The target was an MPN domain-containing protein.

Target sequence: MTNPAPLPTSSQPDMFPPLTSPHQEVPLSPYARRTLRRAMNLLERQLREPGVAFTSASATRDWLRLRLVGEEREVFMVLFLDNQVRLIAHEILFTGTISHTEVHPREVVKAALKYNAAAVIVAHNHPSGLAEPSQADRRLTERLKQALDLVDIRLPDHLVVGGMEVVSFAERGWL

Starting minibinder sequence: MRRRRRRYRRLLRRLESGRDEREIDRIIEALYRLKRASGPSSRARRRLFRALIRILKKLVRLYEEARRLARR

Here is the predicted structure of the unmutated complex.
């Protein structure tokens, strides 16, 4: 009898994740969940269209904020962009406590090459709700930039999401 | 003392009403119809996307506030 377990929560349990947490005092109705999912899918498709490239940083930041707010665990997400700064794909590459989970630059480079990305934007959340980047976040970002530079892939920003607050490394002058 | 509980109850009523979700549905349907139209409606499309983002951000703020008020 072969009974392979289904894939764990890798099926993207974070589809509009702020509201999938069992610890939330205000659970979402099925209607609300479906509606929010549809809205987020529409926003994502907007980011992929020609002429509304990622240079509309406000829209991208809003999408990331909405996508990552309320994530129960720390996740490290990468947005892969083409030469016209349009969204090619996005992936969560690491989950769990980022300070104790190694974010490996080689995995980011591998994924960026798989998608033939010209640039990547990275983002992660702090479930605490405090968006201020840690020193570990800054050191990781420096290592990522160096690794991506070697293969001619730009790292225009790193966004840290804490609640409704977003901190941009680029706006801080750290990138 | 009563102010915090009244605020929390009002917030829960707003969230449970589905009112914001129905507005999101209306915007989604309007965007769907405009997507089939053509380029002449791109200003209207941008306006609807901004409205959608605005409502989504408001809704997330309401949930975060409710979570904050529920903590003891």
């Amino acid at each position: 009898m072969t009974n392979p377990a289904p894939l764990p929560t890798s099926s993207q349990p974070d589809m509009f994740p702020p509201l999938t947490s069992p610890h939330q005092e205000v659970p979402l109705s099925p209607y609300a969940r479906r509606t929010l999912r549809r809205a987020m899918n529409l926003l994502e498709r907007q980011l992929r269209e020609p002429g509304v490239a990622f240079t509309s940083a406000s829209a991208t930041r809003d999408w990331l904020r909405l996508r990552l707010v309320g994530e129960e665990r720390e996740v490290f997400m990468v947005l892969f962009l083409d030469n016209q700064v349009r969204l090619i794909a996005h992936e969560i590459l690491f989950t769990g406590t980022i300070s104790h989970t190694e974010v490996h630059p080689r995995e980011v480079v591998k994924a960026a090459l798989k998608y033939n990305a010209a640039a990547v934007i990275v983002a992660h959340n702090h479930p605490s709700g405090l968006a201020e980047p840690s020193q570990a976040d800054r050191r990781l970002t420096e290592r990522l930039k160096q690794a991506l530079d070697l293969v001619d892939i730009r790292l225009p920003d790193h966004l840290v999401v804490g609640g409704m607050e977003v901190v941009s490394f680029a706006e801080r002058g750290w990138l | 003392m009563r102010r915090r509980r009244r605020r929390y109850r009002r917030l829960l009523r707003r969230l449970e009403s589905g009112r914001d979700e129905r507005e999101i549905d209306r915007i989604i349907e309007a965007l769907y119809r405009l997507k089939r139209a053509s380029g002449p409606s791109s200003r209207a499309r941008r306006r609807l996307f901004r409205a959608l983002i605005r409502i989504l951000k408001k809704l997330v703020r309401l949930y975060e506030e409710a979570r904050r008020l529920a903590r003891r």

All structures and outcomes described here came from a structural model, so they are plausible predictions that no experiment has verified.

The first step swapped a leucine in the binder's third helix, L52A, and was predicted to impair binding severely. Leu52 had rested against the target's Ala39 and Leu43, and with alanine there the model could not place the binder reliably. Shortening the side chain probably left a gap between hydrophobic surfaces. The starting design remained the baseline, the best design so far.

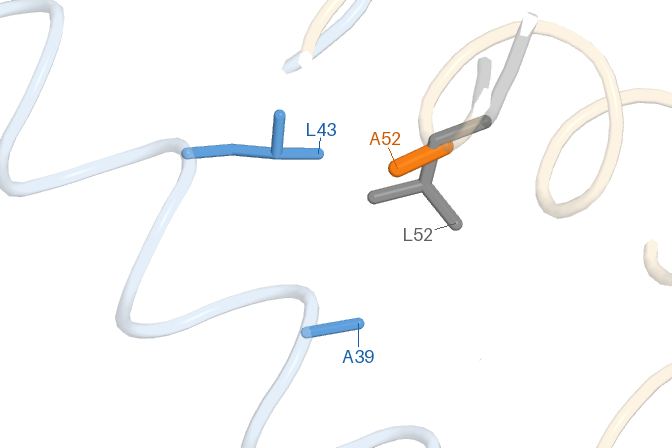
L52A beside the target's Ala39 and Leu43, with the old side chain gray, the new one orange and target residues blue. These views use one predicted model apiece and draw its polar contacts as dashes; a bond that most other predictions lack is treated as absent in the text.

Combining D25E, F49Q and L56F also brought a large predicted loss of binding. In the binder's second helix, Asp25 had hydrogen-bonded to the target's Tyr31 and formed a salt bridge with its Arg38. In the third, Phe49 had covered the target's Leu42, Leu43 and Gln46, and Leu56 its Ala39 and Leu66. No trustworthy binding position emerged, and with length, polarity and bulk changing together, no single swap could be blamed.

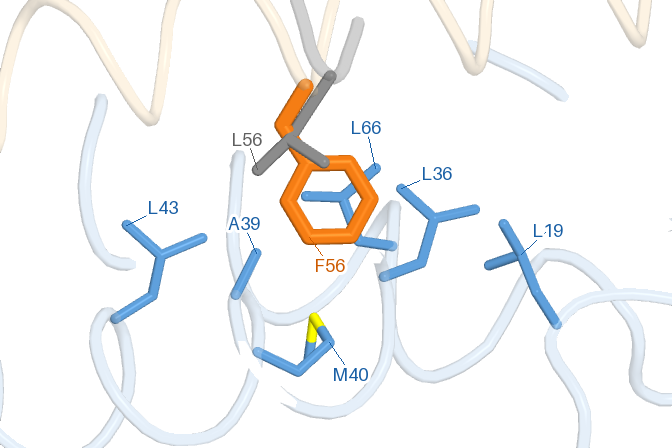
L56F among the target's Leu19, Leu36, Ala39, Met40, Leu43 and Leu66.

Next came L15K, I53A and E64D, together predicted to impair binding greatly. The binder's first-helix Leu15 had touched the target's Val26, while third-helix Ile53 had met the target's Leu43 and Asp62, and Glu64 its Val69. The binder settled in a different position, where none of the replacements made a lasting contact.

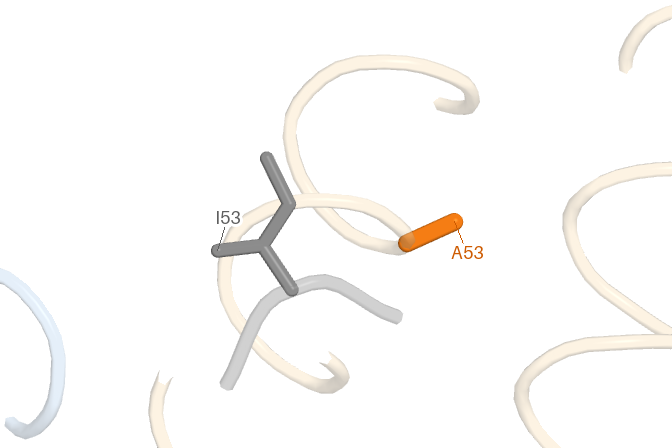
I53A, with the old binder laid onto the new pose and no target residue near enough to draw.

With E21V, E64T and R67L, predicted binding was essentially unchanged, and the baseline stayed. In the binder's second helix, Val21 lay against the target's Tyr31, Ala32 and Thr35 just as glutamate had, suggesting that this packing needed no negative charge. In the third, Thr64 only grazed the target's Val69, and Leu67 brushed its Leu19 where arginine had made no stable contact.

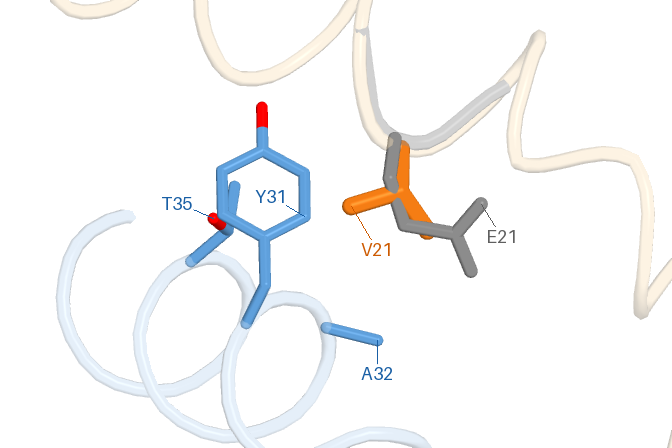
E21V beside the target's Tyr31, Ala32 and Thr35.

The pair L52Y and V60Y was predicted to impair binding sharply. The binder's Leu52 had met the target's Ala39 and Leu43, and its Val60, two turns along, had nestled among the target's Phe16, Leu66, Val69 and Met164. With both tyrosines, the binder's placement became uncertain. Either ring may have been too bulky for a site that had held an aliphatic side chain.

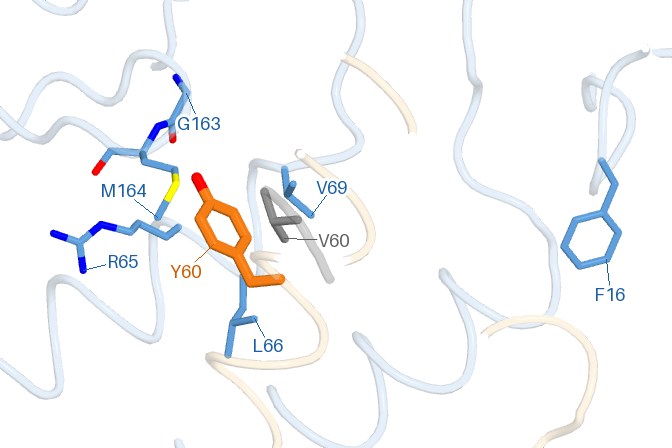
V60Y among the target's Phe16, Arg65, Leu66, Val69, Gly163 and Met164.

For L52R, L56A and E64V, the model again predicted badly impaired binding. The three original third-helix residues had touched the target's Ala39, Leu43, Leu66 and Val69, but the variant had no dependable docking position. Arginine's charge would be costly to bury where the binder's Leu52 had sat, although the other swaps may have contributed.

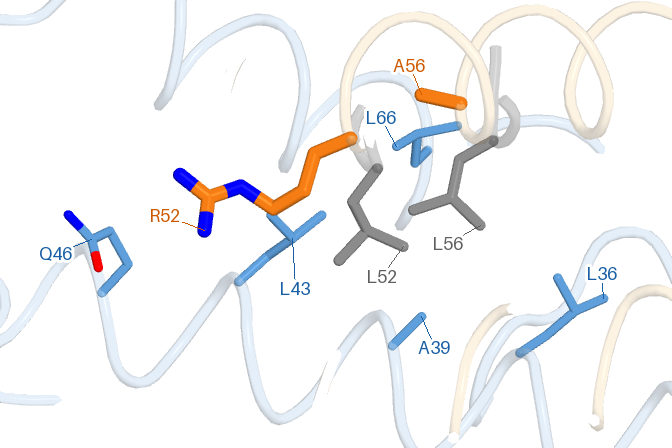
L56A and L52R, laid onto the earlier design's pose, near the target's Leu36, Ala39, Leu43, Gln46 and Leu66.

Swapping E21R and R45K was predicted to impair binding heavily. The binder's third-helix Arg45 had formed a hydrogen bond to the target's Gln46 and a salt bridge with its Glu49. In the variant the binder docked differently, with Lys45 reaching the target's Leu28 and Val26 backbone. Arg21 kept none of glutamate's contacts with the target's Tyr31, Ala32 and Thr35. Even a charge-preserving swap can alter hydrogen bonding, but either change could have caused the move.

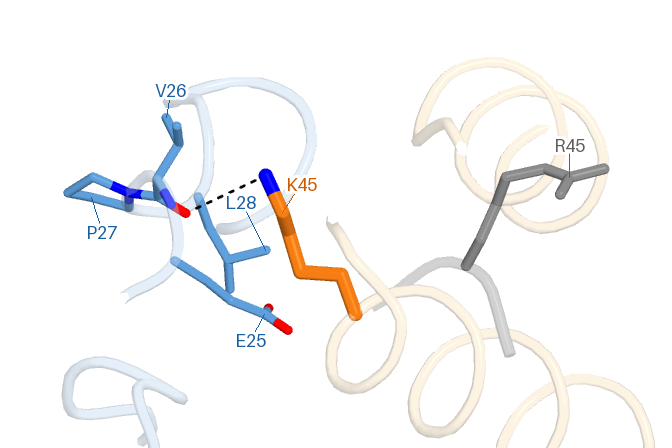
R45K near the target's Glu25, Val26, Pro27 and Leu28, with the old binder laid onto the new pose.

Together, D25N, L31Y and Y63W were predicted to improve binding, and all three entered the baseline. The binder's Asn25 gave up aspartate's salt bridge but hydrogen-bonded to the target's Tyr31, Thr35 and Arg38; an amide can both donate and accept such bonds. Further along the second helix, the binder's new Tyr31 reached the target's Leu42 and hydrogen-bonded to its Gln46, where leucine had made no stable contact.

In the third helix, Trp63 kept tyrosine's contact with the target's Leu19 and added its Leu28 and Gly70, plus a hydrogen bond to its Val26 backbone. Elsewhere, the binder's Tyr32 gained a hydrogen bond to the target's Arg45, while the binder's own Arg45 lost its salt bridge. Broader packing and new hydrogen bonds plausibly explained the gain, though the credit could not be divided.

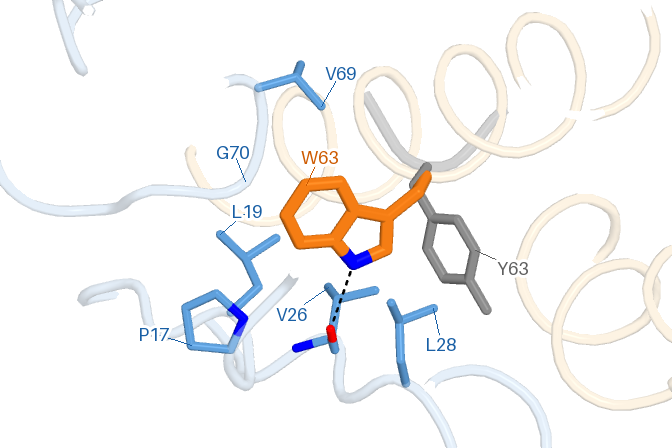
Y63W among the target's Pro17, Leu19, Val26, Leu28, Val69 and Gly70.

A steep fall in predicted binding followed Y32F and I53P. Without a hydroxyl, the binder's Phe32 lay against the target's Leu42 and Arg45 but could not keep the hydrogen bond. Pro53 retained isoleucine's contacts with the target's Leu43 and Asp62, while the binder's Val60 lost the target's Met164. Proline cannot donate a backbone hydrogen bond, so it may have distorted the third helix.

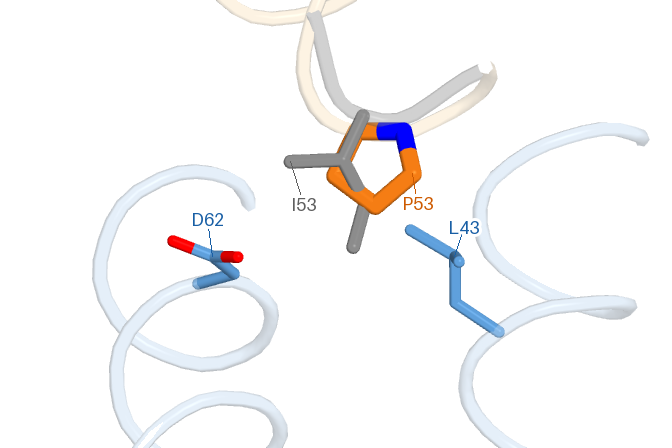
I53P beside the target's Leu43 and Asp62.

On its own, V60L made little difference to predicted binding and was not kept. Like valine, the binder's Leu60 touched the target's Leu66 and Val69, but it exchanged the target's Met164 for Phe16. This site apparently had room for a slightly larger aliphatic side chain without rewarding it.

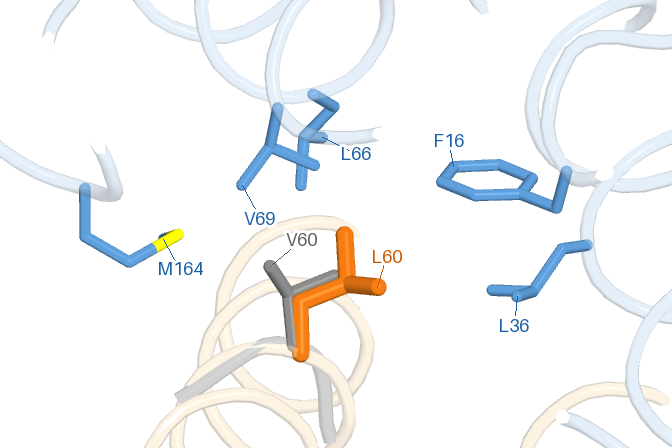
V60L among the target's Phe16, Leu36, Leu66, Val69 and Met164.

The swaps I53M, E64D and R71H were predicted to impair binding. The binder's Met53 still met the target's Leu43 and Asp62, but the shorter Asp64 left the target's Val69 and only skimmed its Gly163 and Met164. In the binder's tail, His71 brushed the target's Gln24, where arginine had held no lasting contact. The binder's Trp63 also lost its backbone hydrogen bond, so a looser fit at this end may have been responsible.

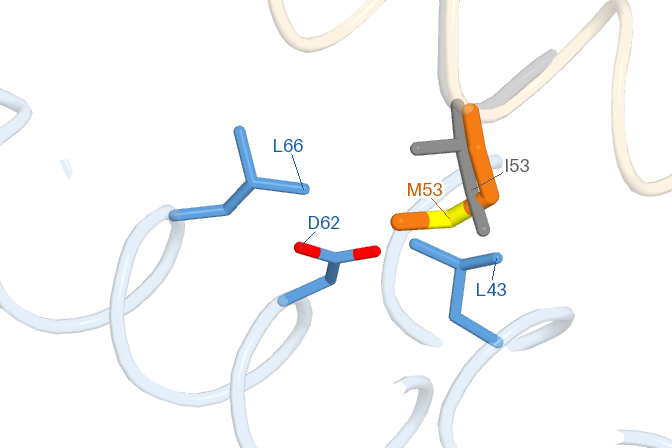
I53M beside the target's Leu43, Asp62 and Leu66.

F49N alone was predicted to impair binding too. The binder's Phe49 had lain against the target's Leu43 and Gln46. Asparagine hydrogen-bonded to that glutamine and touched the target's Phe54, but no longer covered its Leu43, and the binder's Ile28 lost the target's Leu42. A new hydrogen bond apparently could not repay the lost hydrophobic packing.

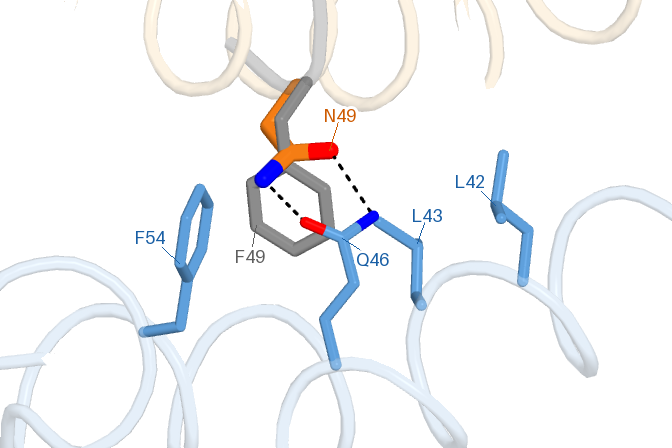
F49N among the target's Leu42, Leu43, Gln46 and Phe54.

The single swap E64Y was predicted to improve binding and joined the baseline. The binder's Tyr64 kept glutamate's contact with the target's Val69 and extended to its Gly163, while the binder's Arg22 picked up the target's Tyr31. Glycine leaves its backbone accessible, so a flat ring probably covered this patch better than the smaller side chains tried here.

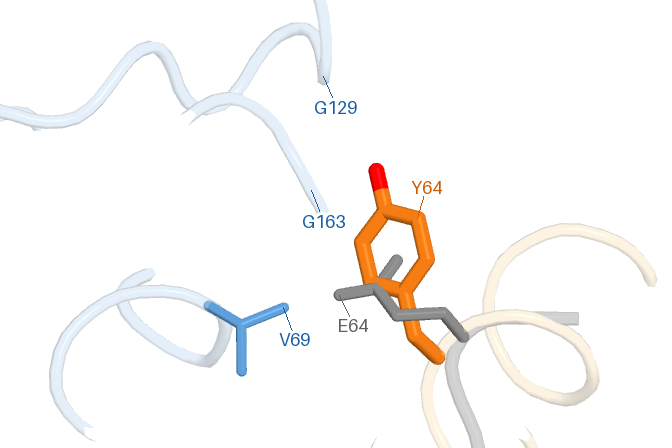
E64Y beside the target's Val69, Gly129 and Gly163.

K35A left predicted binding about where it had been, so lysine stayed. The binder's second-helix Lys35 had formed a salt bridge with the target's Glu49, and alanine made no lasting contact. That bridge seemed to contribute little, as is common when water competes for both charges.

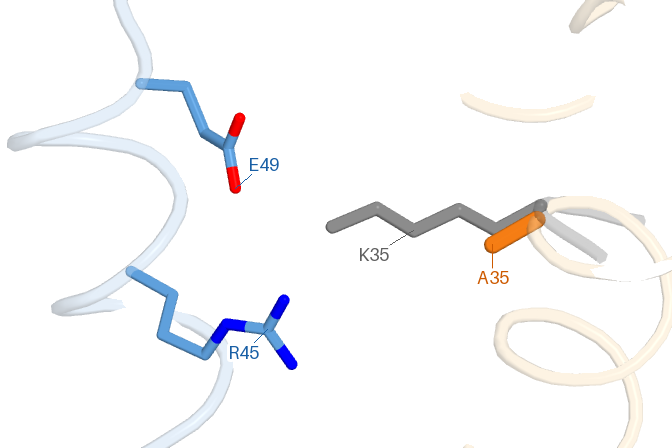
K35A near the target's Arg45 and Glu49.

E16A with L56T was predicted to improve binding, and both were carried forward. Position 16, in the binder's first helix, had no stable target contact before or after. The binder's Leu56 had touched the target's Ala39, Leu43 and Leu66, whereas the smaller threonine kept only Leu66. The contacts did not explain the gain, and neither swap was tested alone.

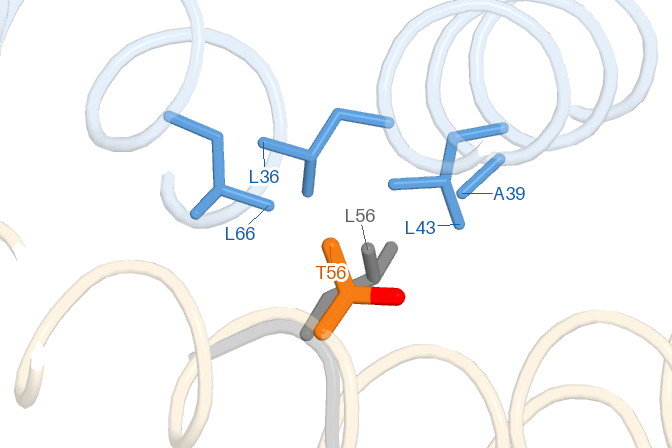
L56T among the target's Leu36, Ala39, Leu43 and Leu66.

After I53Q, predicted binding held roughly steady, and the baseline was retained. Isoleucine had sat against the target's Leu43 and Asp62; glutamine made only glancing contact with those two and the target's Ala59, while the binder's Thr56 gained the target's Ala39. Close packing at position 53 therefore seemed dispensable in this design.

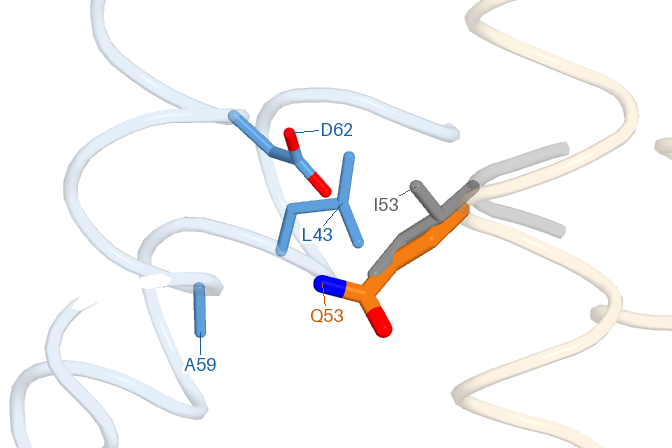
I53Q near the target's Leu43, Ala59 and Asp62.

The best design overall carried E16A, D25N, L31Y, L56T, Y63W and E64Y. It was predicted to bind far better than the starting design, and its interface was modelled with confidence.

Final sequence: MRRRRRRYRRLLRRLASGRDEREINRIIEAYYRLKRASGPSSRARRRLFRALIRITKKLVRLWYEARRLARR

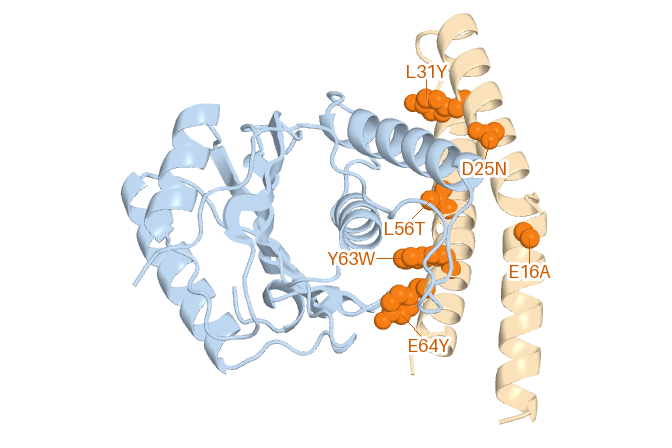
The whole final complex, with the target pale blue, the binder pale orange and side chains that differ from the start as orange spheres.

The predictions favored a binder that covered the target's Ala39, Leu42 and Leu43 with hydrophobic side chains, notably the binder's Ile28, Phe49 and Leu52. Single swaps gave the clearest support for a ring at 49 and leucine at 52. Near the target's Leu66, compact side chains were favored: threonine at binder position 56, and valine or leucine at 60. Further along, the model preferred large aromatics, with tyrosine at 64 over the target's Val69 and Gly163 and, on evidence shared with other swaps, tryptophan at 63 against its Val26 and Leu28.

On the second helix, the favored design offered neutral hydrogen-bonding groups: Asn25 for the target's Tyr31, Thr35 and Arg38, and tyrosines at 31 and 32 for its Gln46 and Arg45. The binder's Lys35 and Ile53 appeared more negotiable. The predictions argued against shrinking Leu52 or putting a small polar residue at 49. More tentatively, since these came only in combinations, they discouraged charge at 52, bulky rings at 52, 56 or 60, aspartate at 64 and proline within the third helix.